User: The target is crossover junction endodeoxyribonuclease RusA from Piscirickettsiaceae.

Target sequence: MSREYRLTIGWPPTANTYYRRAGTVIYLSAKGRLFKKQVAQQLKALNLHGEGLKCRLSVTIGLYPPNRRAFDIDNRVKPVLDALQDGGLIVDDGQIDRLTVERFEKDPNKAGYCHVWLREAG

Starting minibinder: GEREMKQGNAIVVLEKDEIEDVYFAFLIENGIVPAYELSKKEAEDFLERYEKSGNPVKELLEIVKEQ

Structure prediction before any mutation:
């Protein structure tokens, strides 16, 4: 039986807002740190923080934006995958054989959120 | 640092950011874990209200609503 996982996490920052620069040092922004910690807390609440999936994966990322403004669907992917890796669900995003990203309807609560569906590939 | 505050089945986690003068608050119940950025003043106000009422969930949500 193939394993699959579904979780809902917060609205991911863009790659451009994920980092800040202070002098010669590049580090995660406050928004980036909040997002990564939220994902870690979500994984812990689901008892998935120690899952450490090593198998090949098919991943679908569904984006439910906070408003109706246009945005690029591809520049929020890296923060999501980074957070899932650092939160302990997957070992390395190199495990992903198929990645699908899709925009859905606006979050009626205006915060935005992201749905992640992972399943064993093959 | 980090502080956990329990009320029934819910947990509020308050964590001071390591870099900026802000705090992160997480509301852990069943389902999605909402996360909030709080200013230092908001975090101090939250803790003061919590000390008086003993209800961290209520007080966190009141502070967030006032943002």
């Amino acid at each position: 039986m193939s394993r699959e996982y579904r979780l809902t996490i917060g609205w991911p920052p863009t790659a451009n807002t994920y980092y800040r620069r202070a002098g010669t040092v590049i580090y995660l922004s406050a928004k980036g740190r909040l997002f990564k910690k939220q994902v870690a807390q979500q994984l812990k609440a689901l008892n998935l923080h120690g899952e450490g999936l090593k198998c090949r994966l098919s991943v679908t990322i569904g984006l439910y934006p906070p408003n109706r403004r246009a945005f690029d669907i591809d520049n929020r992917v890296k923060p999501v995958l980074d957070a899932l890796q650092d939160g302990g669900l997957i070992v390395d995003d190199g495990q992903i054989d198929r990645l699908t990203v899709e925009r859905f309807e606006k979050d009626p609560n205006k915060a935005g959120y992201c749905h992640v569906w992972l399943r064993e590939a093959g | 640092g980090e502080r956990e505050m329990k009320q029934g089945n819910a947990i509020v986690v308050l964590e001071k950011d390591e870099i900026e003068d802000v705090y992160f608050a997480f509301l852990i119940e069943n389902g999605i874990v909402p996360a909030y950025e709080l200013s230092k003043k908001e975090a101090e106000d939250f803790l003061e209200r919590y000390e008086k009422s003993g209800n961290p969930v209520k007080e966190l949500l009141e502070i967030v609503k006032e943002q």

Reply: All structures and effects on binding here are computed predictions, plausible but not measured.

User: Tell me whether p.Glu15Gln affects how the binder binds the target.

Reply: Glu15, on the binder's second strand, lies against target Lys37 and forms a salt bridge with it. The mutation does seem to matter: predicted binding weakens greatly. No reliable placement of the binder emerges. Glutamine keeps roughly the same shape, so the lost negative charge is the likely cause.

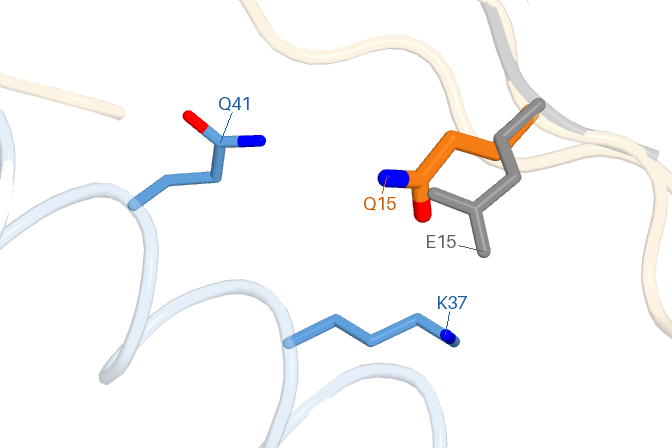
Binder p.Glu15Gln is laid onto the earlier pose, with the old side chain gray, the new one orange, and target Lys37 and Gln41 blue. Here and below, any dashes link polar atoms that lie close in one sampled model; the discussion ignores those that don't recur across predictions.

User: Is binding impaired by p.Phe24Asn?

Reply: Binder Phe24, on the third strand, rests against target Ala30, Arg33, Leu34 and Lys37. Yes, predicted binding is severely impaired, and the binder has no convincing position. A small polar amide probably cannot cover this patch of nonpolar side chains and arginine and lysine stems.

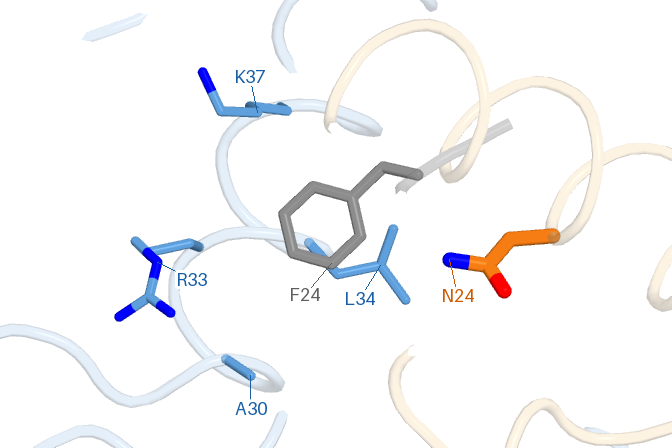
Binder p.Phe24Asn is overlaid on the earlier pose beside target Ala30, Arg33, Leu34 and Lys37.

User: I'm worried p.Ile28Gln/p.Ala35Tyr might wreck binding. Should I be?

Reply: Binder Ile28, on the third strand, grazes target Gln41 and Ala45, while Ala35, on the fourth, sits against target Leu34 and Gln38. Yes, binding is predicted to worsen sharply, with no dependable complex. Tyrosine may be too bulky for alanine's space, though the two mutations' effects cannot be separated.

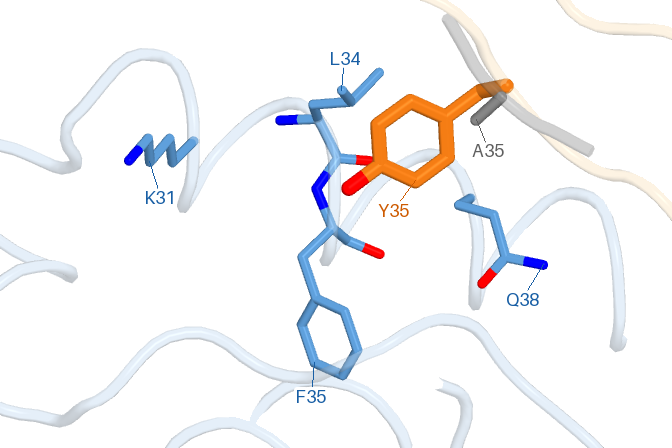
Binder p.Ala35Tyr is laid onto the earlier pose near target Lys31, Leu34, Phe35 and Gln38.

User: What does p.Glu15Met/p.Ile32Val do to binding?

Reply: Binder Glu15 pairs with target Lys37, and Ile32, in a binder loop, contacts target Thr8. The variant weakens predicted binding drastically and leaves the pose uncertain. Losing the salt bridge could suffice, as with glutamine, so this says little about valine.

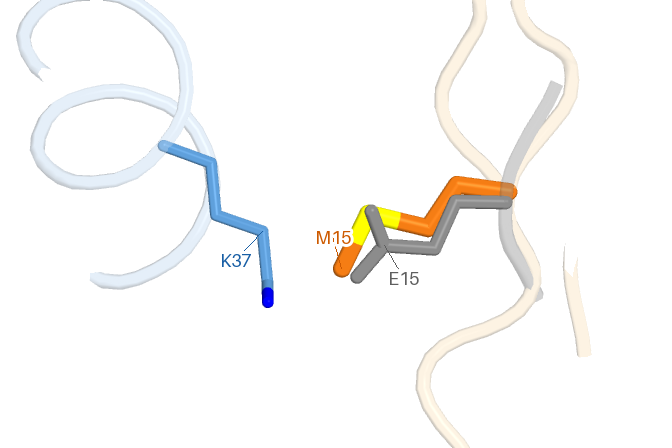
Binder p.Glu15Met appears on the earlier pose with target Lys37.

User: True or false: relative to the running best, p.Glu2Arg/p.Phe26Val would favor binding.

Reply: Glu2, on the binder's first strand, only brushes target Gln41, whereas Phe26, on the third, nestles among target Leu34, Lys37, Gln38 and Gln41. False; it is predicted to disfavor binding heavily. No clear arrangement results. Valine probably leaves a gap where the ring meets the target helix, though the charge reversal may contribute.

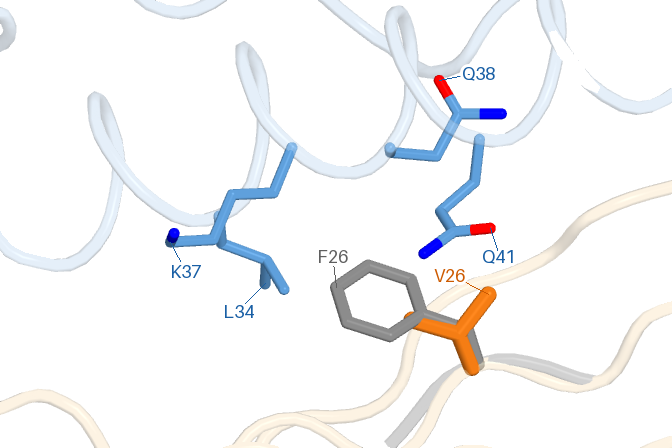
Binder p.Phe26Val is set on the earlier pose among target Leu34, Lys37, Gln38 and Gln41.

User: If the binder carried p.Glu20Asp/p.Ile28Val, would its binding get stronger?

Reply: Binder Glu20, in a loop, makes marginal contact with target Arg20, Ala30 and Arg33, as binder Ile28 does with target Gln41 and Ala45. Yes, binding is expected to get stronger, and both mutations enter the running best.

Asp20 forms salt bridges with target Arg20 and Arg33, while Val28 keeps the same faint contacts. The shorter acid may place its charge better, but neither mutation is tested alone.

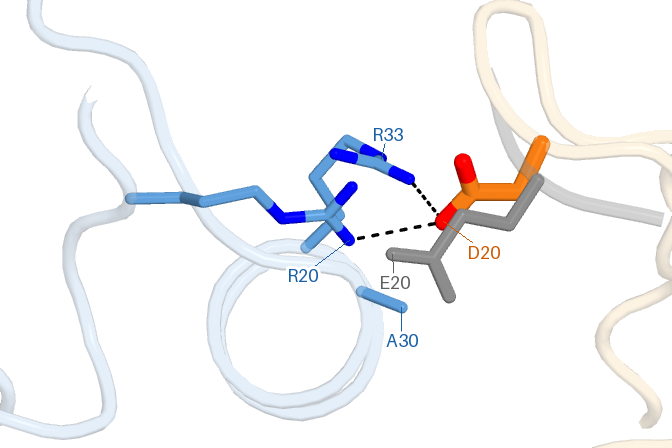
Binder p.Glu20Asp is shown with target Arg20, Ala30 and Arg33.

User: Tell me whether p.Pro34Asp affects binding.

Reply: Binder Pro34 is a loop residue that just reaches target Gln38. The mutation seems to have a large effect: predicted binding weakens, with no trustworthy pose. So slight a contact doesn't explain that. Proline may shape the loop between binder Val33 and Ala35, which both meet the target.

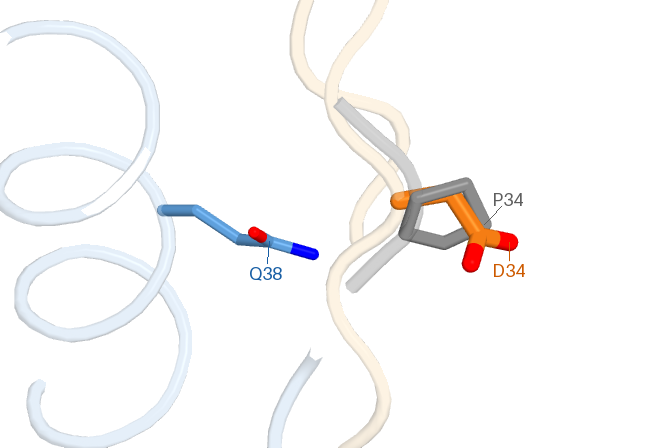
Binder p.Pro34Asp is overlaid on the earlier pose next to target Gln38.

User: Is binding impaired by p.Phe24Tyr?

Reply: The ring of binder Phe24 covers target Ala30, Arg33, Leu34 and Lys37. Yes, modelled binding is badly impaired, and the binder's position becomes doubtful. Tyrosine adds only a hydroxyl, which suggests the site lacks either room or a hydrogen-bond partner for it.

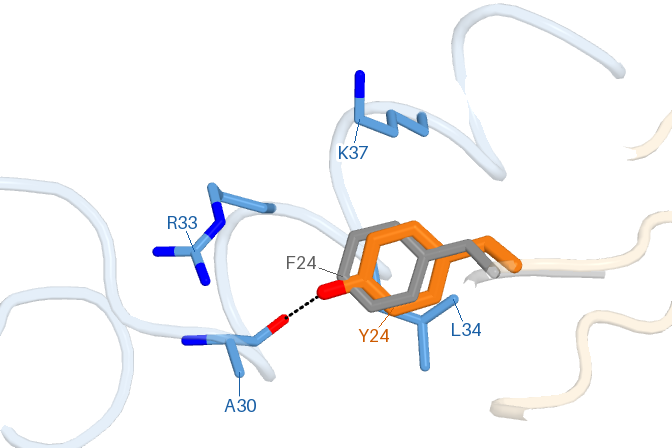
Binder p.Phe24Tyr is drawn with target Ala30, Arg33, Leu34 and Lys37.

User: Should I worry that p.Phe24Val might wreck binding?

Reply: This replaces the same ring, which spans the target helix from Ala30 to Lys37. Yes, binding is predicted to get much worse, with no settled placement. Valine is nonpolar but short, so the site apparently needs phenylalanine's reach and shape as well as its hydrophobicity.

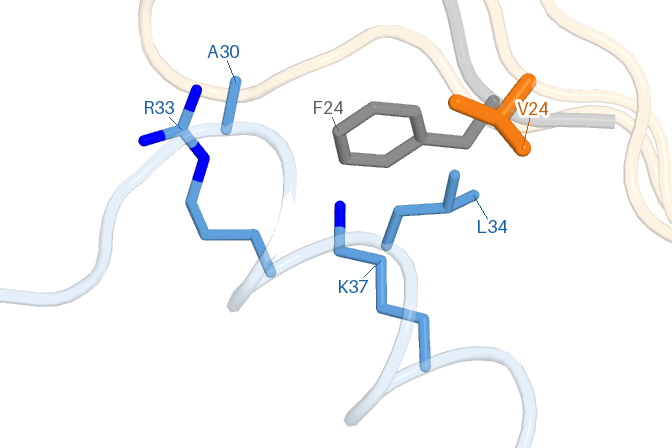
Binder p.Phe24Val is shown beside target Ala30, Arg33, Leu34 and Lys37.

User: What does p.Glu15Ala/p.Phe24Tyr do to binding?

Reply: Binder Glu15 and Phe24 both contact target Lys37, with the ring also on target Ala30, Arg33 and Leu34. Predicted binding weakens greatly, and no credible complex appears. Tyrosine alone already does that, so any further cost of alanine is hidden.

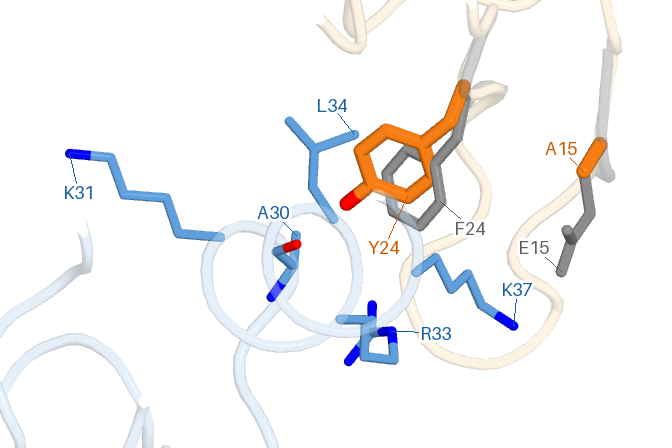
Binder p.Glu15Ala/p.Phe24Tyr is laid onto the earlier pose with target Ala30, Lys31, Arg33, Leu34 and Lys37.

User: True or false: relative to the running best, p.Glu37Met would favor binding.

Reply: Glu37, on the binder's fourth strand, only skims target Ala30 and Leu34. True; predicted binding improves, and Met37 joins the running best. It lies against target Ala30, Lys31 and Leu34. A flexible nonpolar chain probably suits that surface better than a carboxylate, extending the hydrophobic contact made by binder Phe24.

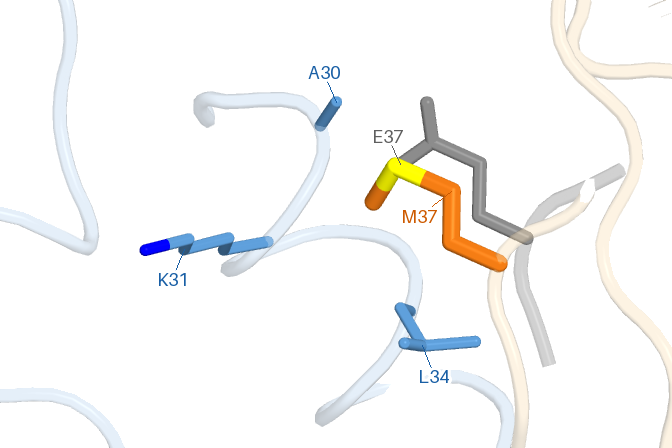
Binder p.Glu37Met appears with target Ala30, Lys31 and Leu34.

User: If the binder carried p.Glu4Gln/p.Phe26Glu, would its binding get stronger?

Reply: Binder Glu4, on the first strand, lightly touches target Lys44, and binder Phe26 lies among target Leu34, Lys37, Gln38 and Gln41. No, binding is expected to weaken greatly instead.

The binder adopts a different pose. Its Gln4 contacts target Ala22 and hydrogen-bonds to the backbone of target Arg21. Its Glu26 forms a salt bridge with target Arg20 and rests on target Tyr27, Ser29 and Ala30, hydrogen-bonding to Tyr27 and the Ala30 backbone. These contacts presumably cannot replace the interface built around the ring.

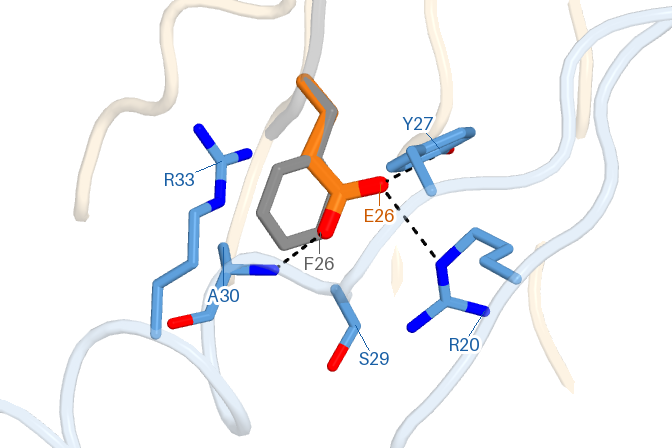
Binder p.Phe26Glu is shown, with the old binder laid onto the new pose, near target Arg20, Tyr27, Ser29, Ala30 and Arg33.

User: Tell me whether p.Met37Phe/p.Asn55Asp affects binding.

Reply: Binder Met37 contacts target Ala30, Lys31 and Leu34, while Asn55, in a binder loop, has no lasting target contact. The pair does seem to matter: predicted binding falls steeply, leaving no reliable pose. A rigid ring may not fit where methionine can bend, although Asp55 could also disturb the binder itself.

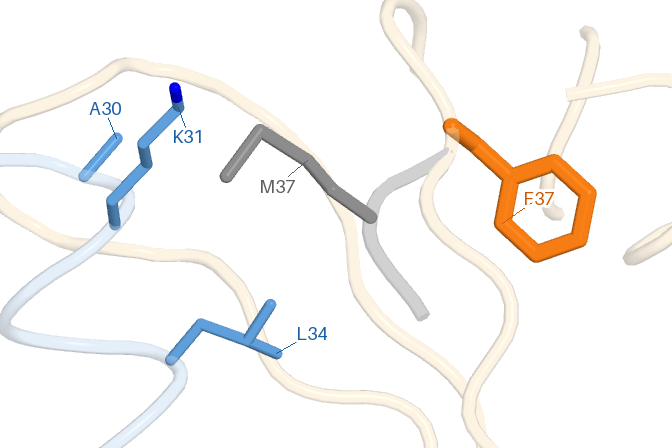
Binder p.Met37Phe is set on the earlier pose beside target Ala30, Lys31 and Leu34.

User: Is binding impaired by p.Phe26Glu/p.Ile32Lys?

Reply: Binder Phe26 sits on the target helix from Leu34 to Gln41, and binder Ile32 meets target Thr8. Yes, predicted binding is severely impaired.

The pose changes again. Binder Glu26 lies on target Tyr27, Ser29 and Ala30, hydrogen-bonding to Tyr27 and the Ala30 backbone, while binder Lys32 finds no consistent partner. Both repositioned variants share Glu26, suggesting that an acid cannot stand in for the ring, though neither isolates it.

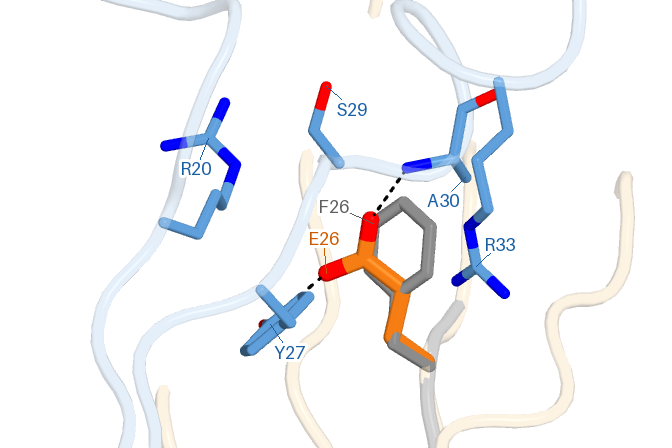
Binder p.Phe26Glu appears with target Arg20, Tyr27, Ser29, Ala30 and Arg33, the old binder overlaid on the new pose.

User: I'm worried p.Val13Glu might wreck binding. Should I be?

Reply: Binder Val13, on the second strand, rests against target Gln41. Binding is predicted to worsen, yes, though not drastically. Glu13 hydrogen-bonds to that glutamine, but the bond probably doesn't repay the lost nonpolar contact and the cost of drawing a charge out of water.

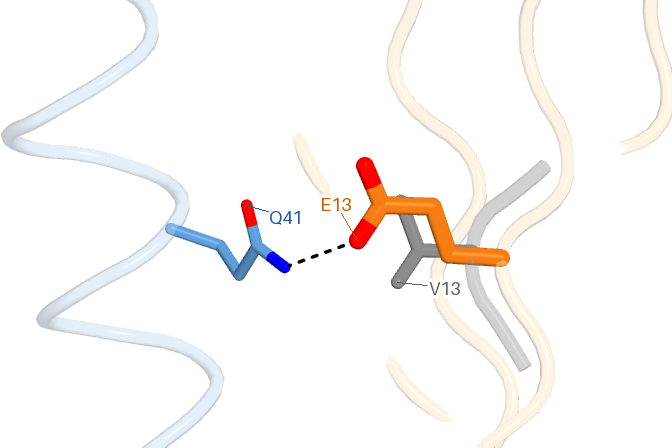
Binder p.Val13Glu is drawn beside target Gln41.

User: What does p.Glu4Arg/p.Ile32Phe do to binding?

Reply: Binder Glu4 brushes target Lys44, and binder Ile32 contacts target Thr8. Nothing notable happens: predicted binding holds steady, and the running best is unchanged. Phe32 spreads over target Thr8, Ile9 and Gly10, while Arg4 brings a positive charge near target Lys44. Extra packing and repulsion may cancel, or neither may matter much.

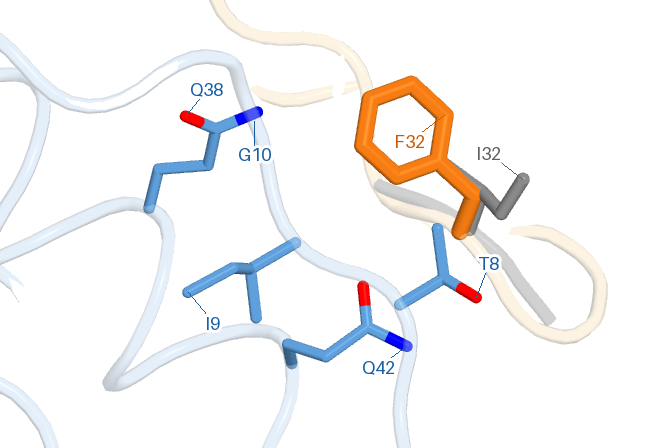
Binder p.Ile32Phe is shown with target Thr8, Ile9, Gly10, Gln38 and Gln42.

User: True or false: relative to the running best, p.Glu15Arg/p.Asp20Arg would favor binding.

Reply: In the running best, binder Glu15 and Asp20 form salt bridges with target Lys37 and Arg33, respectively. False; it is predicted to disfavor binding strongly, with no convincing complex. Both arginines would face positive target residues, so repulsion is plausible, though losing Glu15 could be enough.

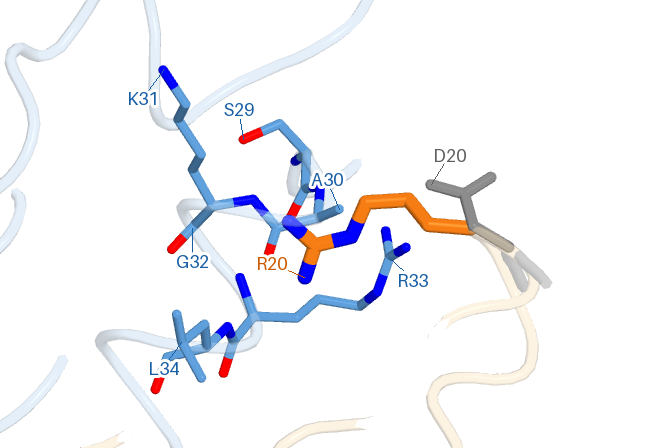
Binder p.Asp20Arg is laid onto the earlier pose along target Ser29 through Leu34.

User: If the binder carried p.Asp20Phe, would its binding get stronger?

Reply: Binder Asp20 pairs with target Arg33. No, predicted binding stays about the same, so the running best keeps aspartate. Phe20 lies against target Ser29, Ala30 and Arg33, and binder Asp17 gains packing against that arginine. These contacts may offset the lost salt bridge, so an acid at binder position 20 seems optional.

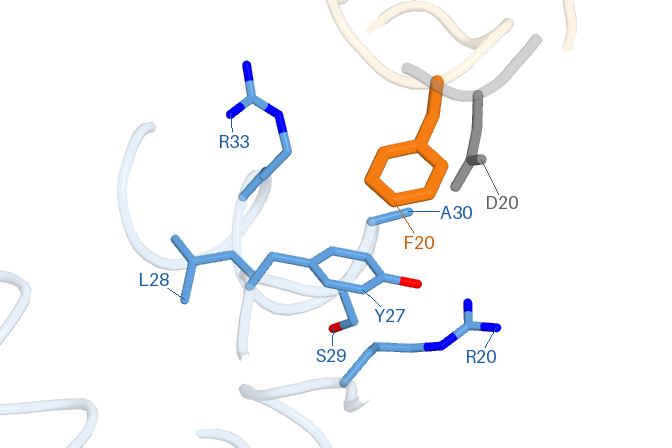
Binder p.Asp20Phe appears with target Arg20, Tyr27, Leu28, Ser29, Ala30 and Arg33.

User: Which design is best overall?

Reply: The one carrying p.Glu20Asp/p.Ile28Val/p.Glu37Met. It is predicted to bind far better than the start, with a confidently modelled interface.

Final sequence: GEREMKQGNAIVVLEKDEIDDVYFAFLVENGIVPAYMLSKKEAEDFLERYEKSGNPVKELLEIVKEQ

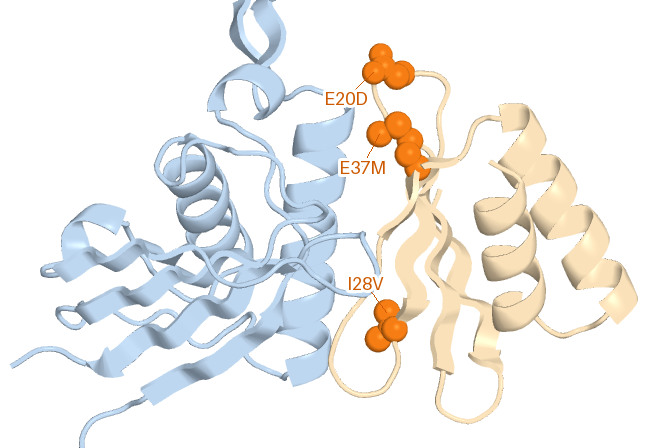
The whole final complex shows the target in pale blue and the binder in pale orange, with side chains that differ from the start as orange spheres.

User: What does this target want from a binder?

Reply: The predictions favor nonpolar side chains laid along the target helix from Ala30 to Gln42, with acids facing its positive residues. Binder Phe24 and Phe26 form the center, around target Leu34 and Lys37. Position 24 prefers phenylalanine even to tyrosine, while the case for Phe26 rests on paired mutations. Flanking them, the binder does best with flexible, nonpolar Met37 and with valine over glutamate at 13.

Binder Glu15 is the clearest charge requirement, pairing with target Lys37. Binder Asp17 and Asp20 pair with target Arg33, although phenylalanine serves about equally at 20. Binder Ile19 contacts target Tyr27 and Arg33, and binder Gly31 and Val33 make backbone hydrogen bonds to target Gln42, but no variant tests these three or Asp17.

The predictions argue against neutralizing binder Glu15, replacing either central ring, or putting acids at binder positions 13 and 34. Less certainly, because the evidence comes from paired mutations, they also disfavor bulky rings at binder positions 35 and 37 and arginine at 20.